User: The target is a cytoplasmic protein from Bacillus.

Target sequence: MKKYQVFYNIFSPSGQQYAEEYLEIYALTPEHVRQEMEKEFRRRLGNLYQWEIVVQQAEDEQLVLF

Starting minibinder: SEIEEAIKDMVSEAYSRFDLSPKSRKILEEAAKILLKSVDEEAIKEARKLLRERSGESVSVQRFFRIWILILEILKQEQ

Predicted complex (target, then binder):
């Protein structure tokens, strides 16, 4: 597993924008992180919200295989 | 209210999705209690601080708590 930083923007139907600078998440791939977050956003916010998710690999830790 | 239901739903989901430590269950219940008593900007900040400062859990649990607070903040502002 690798460590990722996640940045997102959420756009409400009222025109408001919500952003978080980062979430630090361990996962196998950046696509897995994106899919998990989109699932949570869709489940919780529904279809009237829009979002953008950017996932970057964090530089300092790598999984060490045994 | 919609926010009150969201708080209850997310607590129930946390218990079903994660094997939370007793410490983390207490923290989650404390955060939920704060939010259920008063859903205002100060209560959201206090709950976020509580959940962040007690982040000895796995990163999956920490991610869930972070998203939970974000969603509650959004729902509050959209009311």
């Amino acid at each position: 597993m690798k460590k990722y930083q996640v940045f997102y923007n959420i756009f409400s139907p009222s025109g408001q924008q919500y952003a978080e600078e980062y979430l630090e998440i361990y996962a196998l791939t950046p696509e897995h992180v994106r899919q998990e977050m989109e699932k949570e956003f869709r489940r919780r916010l529904g279809n009237l919200y829009q979002w953008e998710i950017v996932v970057q690999q964090a530089e300092d830790e790598q999984l060490v295989l045994f | 209210s919609e926010i009150e239901e969201a708080i209850k739903d997310m607590v129930s989901e946390a218990y079903s999705r994660f094997d939370l430590s007793p410490k983390s269950r207490k923290i989650l219940e404390e955060a939920a209690k704060i939010l259920l008593k008063s859903v205002d900007e100060e209560a959201i900040k206090e709950a976020r601080k509580l959940l962040r400062e007690r982040s000895g859990e796995s990163v999956s649990v920490q991610r869930f708590f972070r998203i939970w607070i974000l969603i509650l903040e959004i729902l509050k502002q959209e009311q």

All structures and changes in binding here come from prediction, not measurement.

What happens on changing binder arginine 63 to aspartate, phenylalanine 64 to leucine and glutamate 78 to aspartate?

Advisor: Computed binding goes down. These helix 4 replacements reverse a charge, remove a ring and shorten an acid. Neither design has a reliable placement on the target, so contacts cannot explain the result. The start remains the baseline, the design each mutant is built from and compared with.

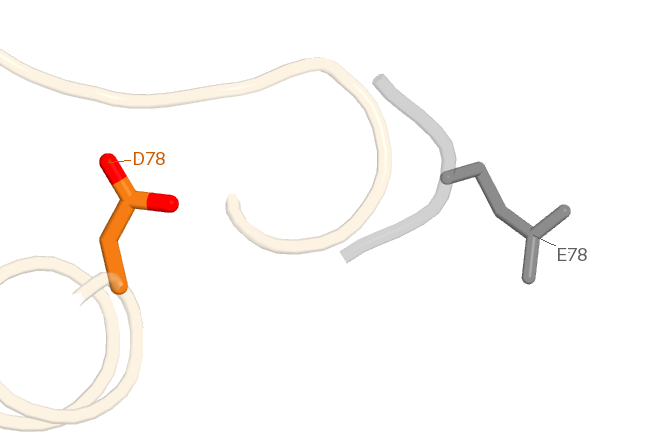
Glutamate 78 to aspartate, with the old binder overlaid on the new pose, the old side chain gray and the new orange; target residues, blue elsewhere, are too distant to draw. Throughout, dashed lines are the polar contacts of just the one model drawn; only those that persist from model to model count as bonds in the text.

User: What about methionine 10 to glutamate, phenylalanine 64 to glutamine and leucine 70 to valine?

Advisor: The modelled interaction gets weaker. Helices 1 and 4 both lose hydrophobic bulk, which might loosen packing, but the pose is too uncertain to tell.

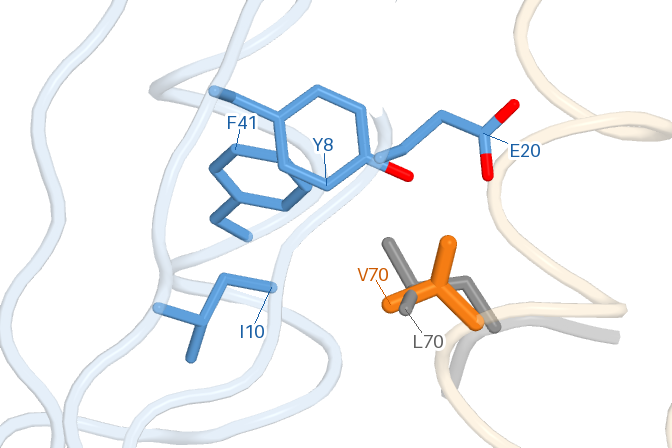
Leucine 70 to valine, with target Tyr8, Ile10, Glu20 and Phe41.

User: And arginine 17 to proline, arginine 66 to leucine and glutamine 77 to aspartate?

Advisor: This is a poorer predicted binder. Proline may disrupt helix 1, and the binder becomes more negative against an acid-rich target. Without trustworthy contacts, both are conjectures.

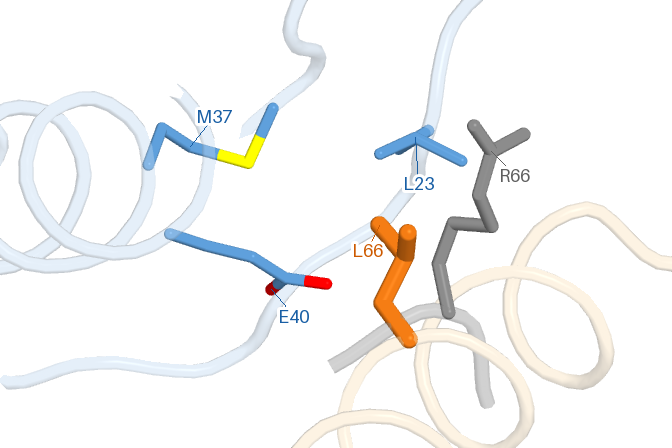
Arginine 66 to leucine, old binder overlaid on the new pose, with target Leu23, Met37 and Glu40.

User: Glutamate 13 to glycine with isoleucine 67 to lysine?

Advisor: Computed binding falls. Glycine tends to destabilize helices, and lysine puts a charge at a hydrophobic position in helix 4. Either could contribute, but the binder's placement is unresolved.

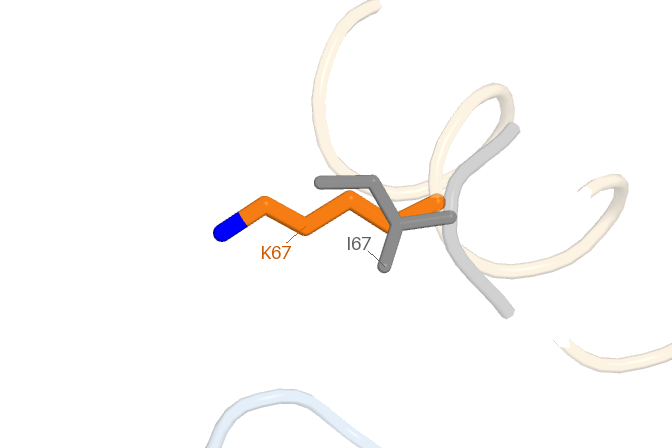
Isoleucine 67 to lysine, old binder overlaid on the new pose, with no target residue near enough to draw.

User: How about isoleucine 71 to aspartate and isoleucine 74 to tyrosine?

Advisor: The modelled interaction weakens. Two branched hydrophobic side chains, a turn apart on helix 4, become an acid and a ring. Their target partners, if any, are unclear.

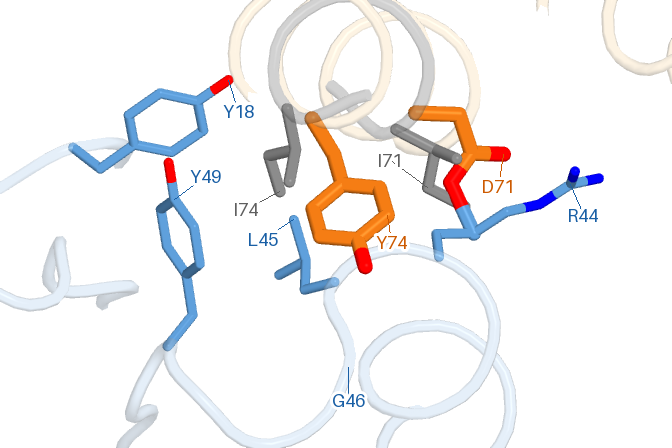
Isoleucine 74 to tyrosine and isoleucine 71 to aspartate, old binder overlaid on the new pose, with target Tyr18, Arg44, Leu45 and Tyr49.

User: Tryptophan 68 to arginine?

Advisor: Computed binding goes down. This lone replacement suggests that the large ring suits this helix 4 position better than a flexible cation, though no dependable pose shows why.

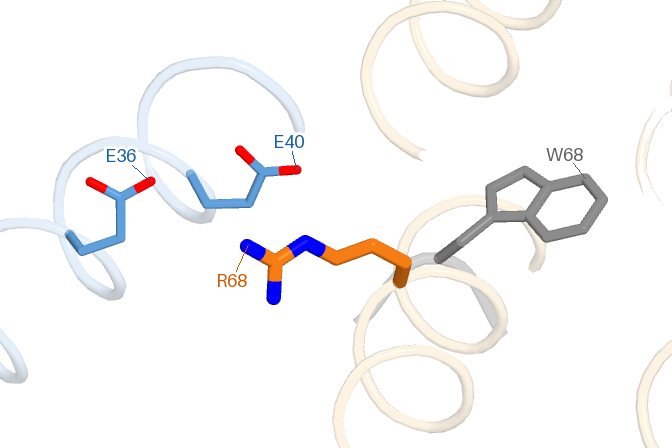
Tryptophan 68 to arginine, with target Glu36 and Glu40.

User: What of arginine 17 to alanine and isoleucine 67 to valine?

Advisor: The mutant is a poorer predicted binder. Both side chains shrink and helix 1 loses a charge, but the effects cannot be separated or traced to contacts.

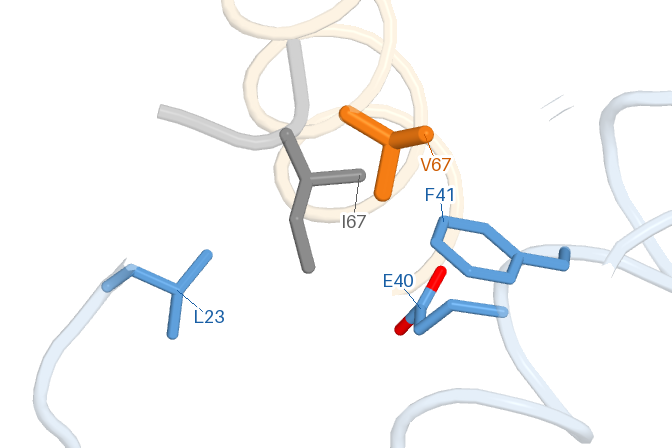
Isoleucine 67 to valine, with target Leu23, Glu40 and Phe41.

User: Isoleucine 74 to leucine?

Advisor: The modelled interaction gets weaker. Only the branching changes, so shape may matter here, although the docking remains uncertain.

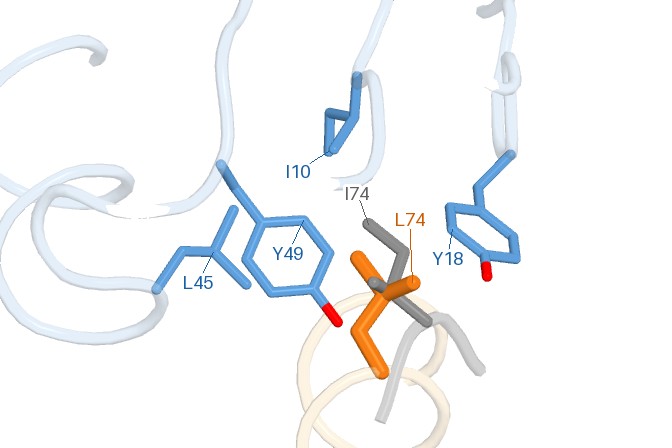
Isoleucine 74 to leucine, with target Ile10, Tyr18, Leu45 and Tyr49.

User: Arginine 63 to lysine?

Advisor: Computed binding is about the same, plausibly because both side chains are long and positive. The pose is still unsettled, and the baseline keeps arginine.

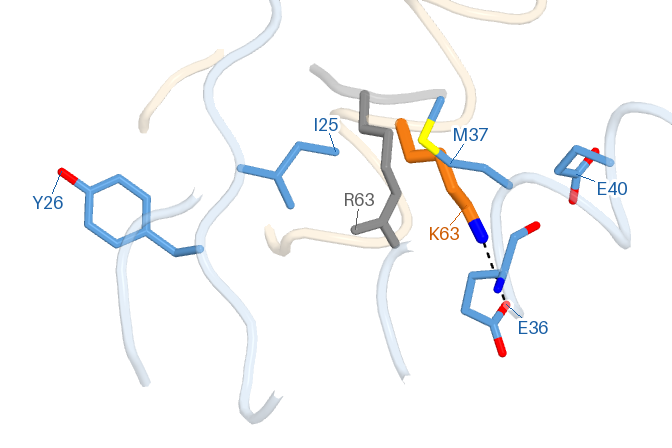
Arginine 63 to lysine, with target Ile25, Tyr26, Glu36, Met37 and Glu40.

User: What about methionine 10 to arginine and glutamine 77 to isoleucine?

Advisor: It makes a poorer predicted binder. Helix 1 gains a charge and the end of helix 4 loses a polar group, with no reliable contacts to account for the decline.

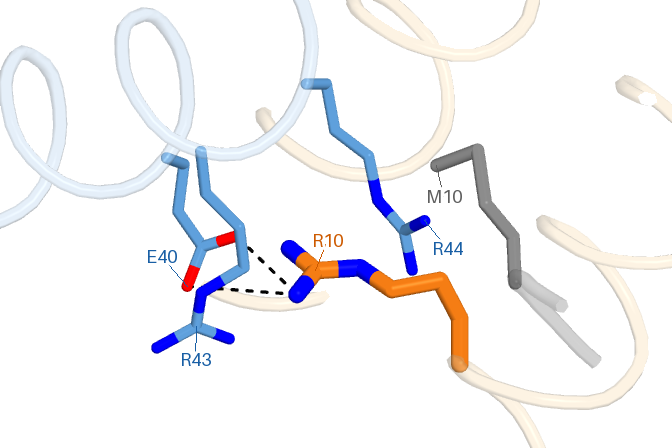
Methionine 10 to arginine, with target Glu40, Arg43 and Arg44.

User: Leucine 70 to tyrosine with isoleucine 71 to tryptophan?

Advisor: Computed binding drops. Adjacent bulky rings on helix 4 may be hard to accommodate, but the structure is too doubtful to confirm that.

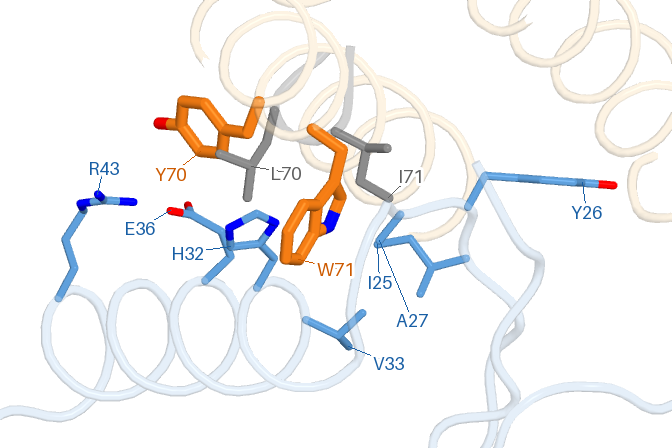
Isoleucine 71 to tryptophan and leucine 70 to tyrosine, old binder overlaid on the new pose, with target residues including Ile25, Tyr26, His32 and Glu36.

User: Isoleucine 74 to methionine?

Advisor: The modelled interaction is weaker. As with leucine, hydrophobic character alone seems unable to stand in for isoleucine's shape, an inference without firm contacts behind it.

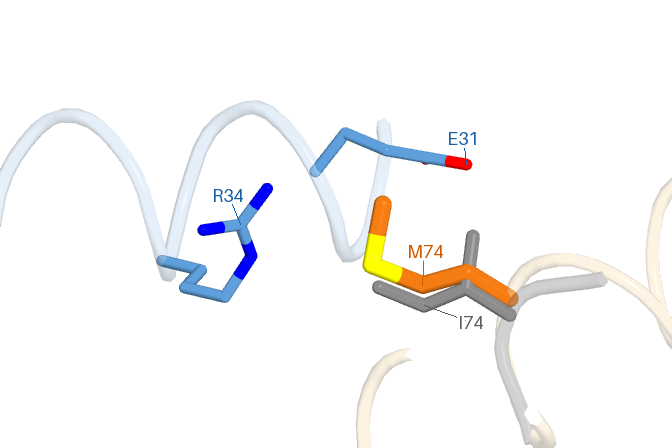
Isoleucine 74 to methionine, old binder overlaid on the new pose, with target Glu31 and Arg34.

User: How about serine 60 to lysine and isoleucine 71 to lysine?

Advisor: Computed binding goes up greatly, and this mutant becomes the baseline. The previously uncertain binder now has a well-defined placement, with helix 4 against the target. Binder Lys71 hydrogen-bonds to the backbone of target Arg44, while Lys60 makes no consistent contact.

Lysine can reach out and donate a hydrogen bond to a backbone carbonyl, which isoleucine's side chain cannot, and added positive charge may suit this acidic target. Since the replacements come together, neither earns the credit alone.

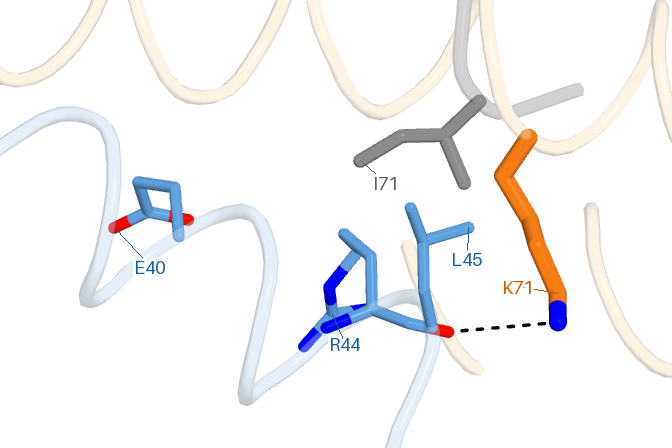
Isoleucine 71 to lysine, with target Glu40, Arg44 and Leu45.

User: Valine 59 to leucine, arginine 66 to tyrosine and glutamine 77 to glutamate?

Advisor: This is a far poorer predicted binder. In the baseline, binder Val59 rests against target Glu24 and Tyr26, binder Arg66 forms a salt bridge with target Glu20 and touches Tyr22, and binder Gln77 meets target Tyr18. The mutant no longer docks convincingly. Removing the bridging arginine while adding an acid may contribute.

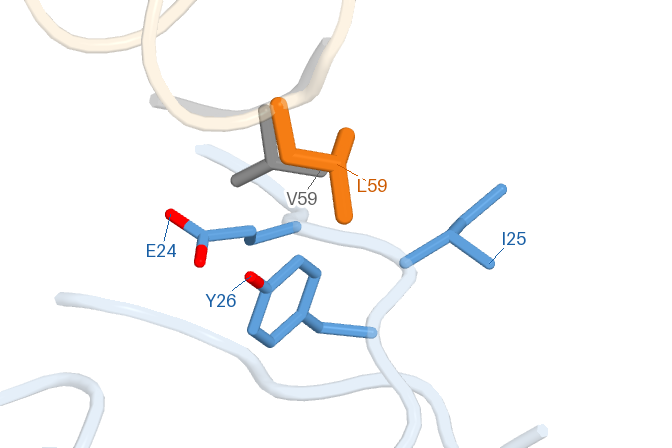
Valine 59 to leucine, mutant overlaid on the baseline pose, with target Glu24, Ile25 and Tyr26.

User: And arginine 17 to phenylalanine, arginine 63 to tyrosine and isoleucine 74 to tryptophan?

Advisor: The modelled interaction gets much weaker, and the defined pose is lost. Binder Arg17 and Arg63 normally pair with target Glu40 and Glu24, respectively, while binder Ile74 nestles against target Tyr18 and Tyr49. Neutral rings cannot make those salt bridges, and tryptophan may crowd the tyrosines.

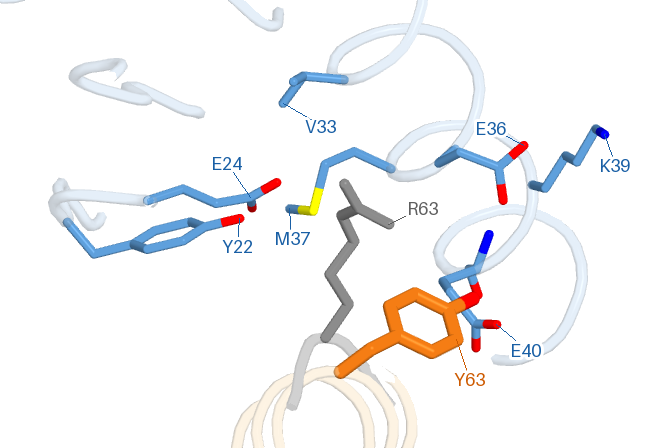
Arginine 63 to tyrosine, mutant overlaid on the baseline pose, with target residues including Glu24, Glu36, Met37 and Glu40.

User: Arginine 17 to tyrosine with arginine 63 to glutamate?

Advisor: Computed binding goes down sharply, leaving no credible placement. The same two bridging arginines disappear, and binder Glu63 would probably face repulsion from target Glu24 and Glu36. The baseline stands.

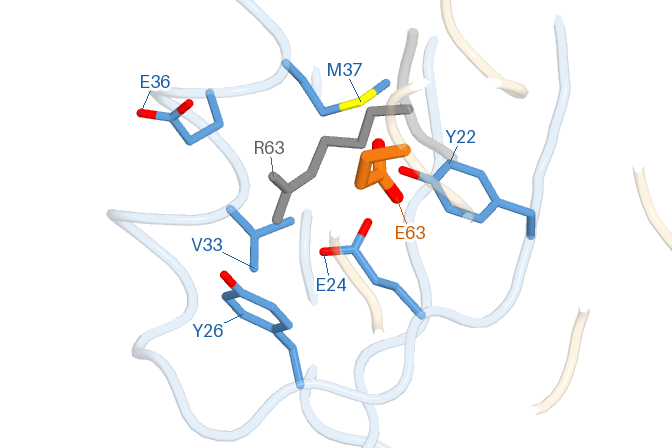
Arginine 63 to glutamate, mutant overlaid on the baseline pose, with target residues including Glu24, Glu36 and Met37.

User: What about valine 59 to tyrosine, arginine 63 to isoleucine and isoleucine 67 to serine?

Advisor: The modelled interaction gets stronger, and all three enter the baseline. Where valine touches target Glu24 and Tyr26, binder Tyr59 spans target Ile25 and Ala27 on a strand and His32 and Glu36 on a helix. Binder Ile63 gives up the salt bridge to target Glu24, keeps Glu36 and Met37 as neighbours, and adds Ile25 and Glu40. Binder Ser67 loses target Met37 but stays against Glu40, Phe41 and Arg44, now hydrogen-bonding to that arginine.

Elsewhere, binder Lys60 reaches target Glu36, and binder Arg66 shifts from target Tyr22 to Leu23. Binder Glu13 comes near the like-charged target Glu40, and binder Glu78 loses hydrogen bonds to target Ser12 and Ser14. The new packing and hydrogen bond plausibly outweigh the costs, though no replacement is isolated.

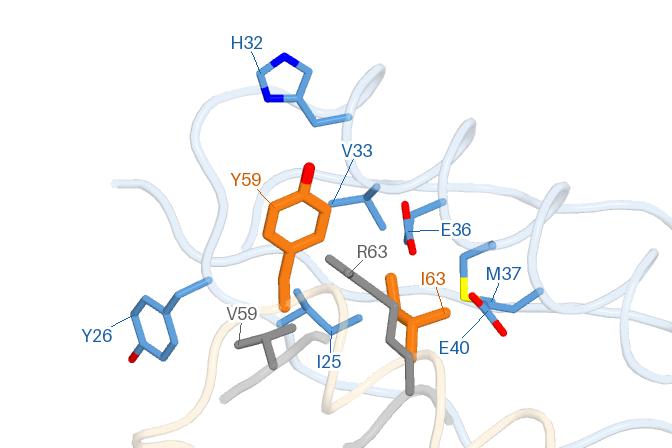
Arginine 63 to isoleucine and valine 59 to tyrosine, with target residues including Ile25, His32, Glu36, Met37 and Glu40.

User: Arginine 66 to methionine?

Advisor: This is a better predicted binder and becomes the baseline. Arginine bridges to target Glu20 and touches Leu23, whereas methionine settles among target Tyr8, Tyr22, Met37 and Phe41. A flexible, nonpolar chain probably suits that aromatic-rich patch better than a charged one.

Target Glu20 finds a new partner in binder Arg52 of helix 3, which may offset the lost bridge. Binder Tyr59 also gains contact with target Val33, and binder Leu70 with target Tyr18.

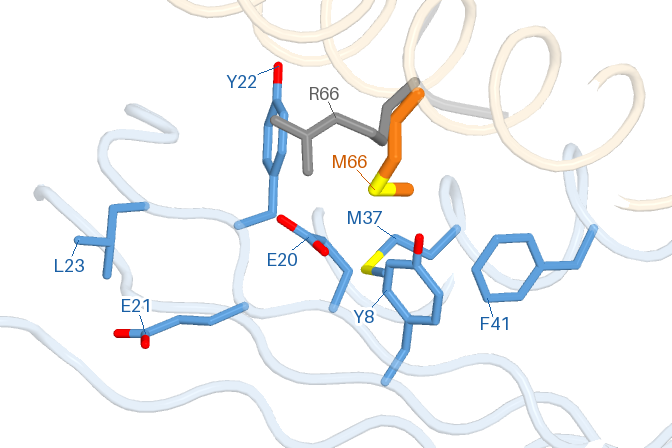
Arginine 66 to methionine, with target residues including Tyr8, Glu20, Tyr22, Met37 and Phe41.

User: Arginine 54 to lysine with glutamine 77 to aspartate?

Advisor: Computed binding is essentially unchanged, so neither is kept. Position 54, in helix 3, has no lasting target contact with either residue. Binder Asp77 lies against target Tyr18 as glutamine does and adds a hydrogen bond to it. However, binder Glu78 loses the hydrogen bonds it makes in the current baseline to target Ser12, Ser14 and Tyr18. Gain and loss may cancel.

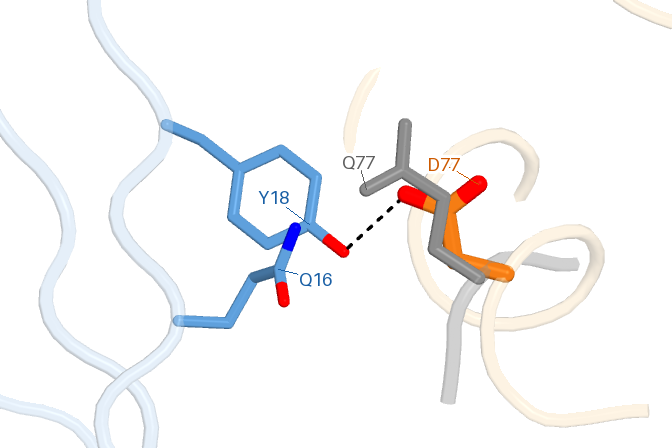
Glutamine 77 to aspartate, with target Gln16 and Tyr18.

User: Which design is best overall, and what does this target want from a binder?

Advisor: The best carries Tyr59, Lys60, Ile63, Met66, Ser67 and Lys71, all on helix 4. It is a far better predicted binder than the start, with a confidently modelled interface.

Final sequence: SEIEEAIKDMVSEAYSRFDLSPKSRKILEEAAKILLKSVDEEAIKEARKLLRERSGESYKVQIFFMSWILKLEILKQEQ

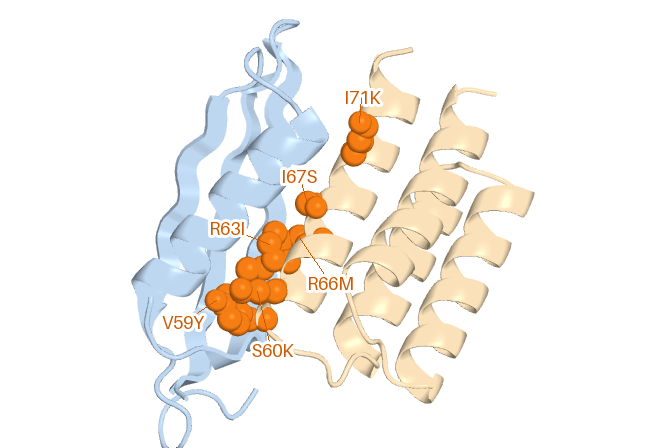
The whole final complex, with the target pale blue, the binder pale orange and side chains that differ from the start as orange spheres.

The predictions favor a largely hydrophobic stripe along binder helix 4. It runs from an aromatic residue at 59 and a branched one at 63, both by target Ile25, through a flexible nonpolar chain at 66 and leucine at 70, both by target Tyr8 and Phe41, to isoleucine at 74 against target Tyr18 and Tyr49.

Around that stripe, they favor a small hydroxyl at 67, tryptophan at 68 and lysine at 71, all meeting target Arg44, with lysine at 60 beside target Glu36. Binder Arg17 and Arg52 pair with target Glu40 and Glu20, and binder Glu78 hydrogen-bonds to target Ser12, Ser14 and Tyr18. Among the retained replacements, only Met66 is tested alone; the others are supported as groups.

The predictions argue against swapping Ile74, even conservatively, or putting arginine at 68. More tentatively, since these come in combinations, they disfavor acids at 63, adjacent rings at 70 and 71, and replacing binder Met10, Arg17 or Phe64. A salt bridge appears expendable where well-fitting nonpolar contacts take its place, as at 63 and 66.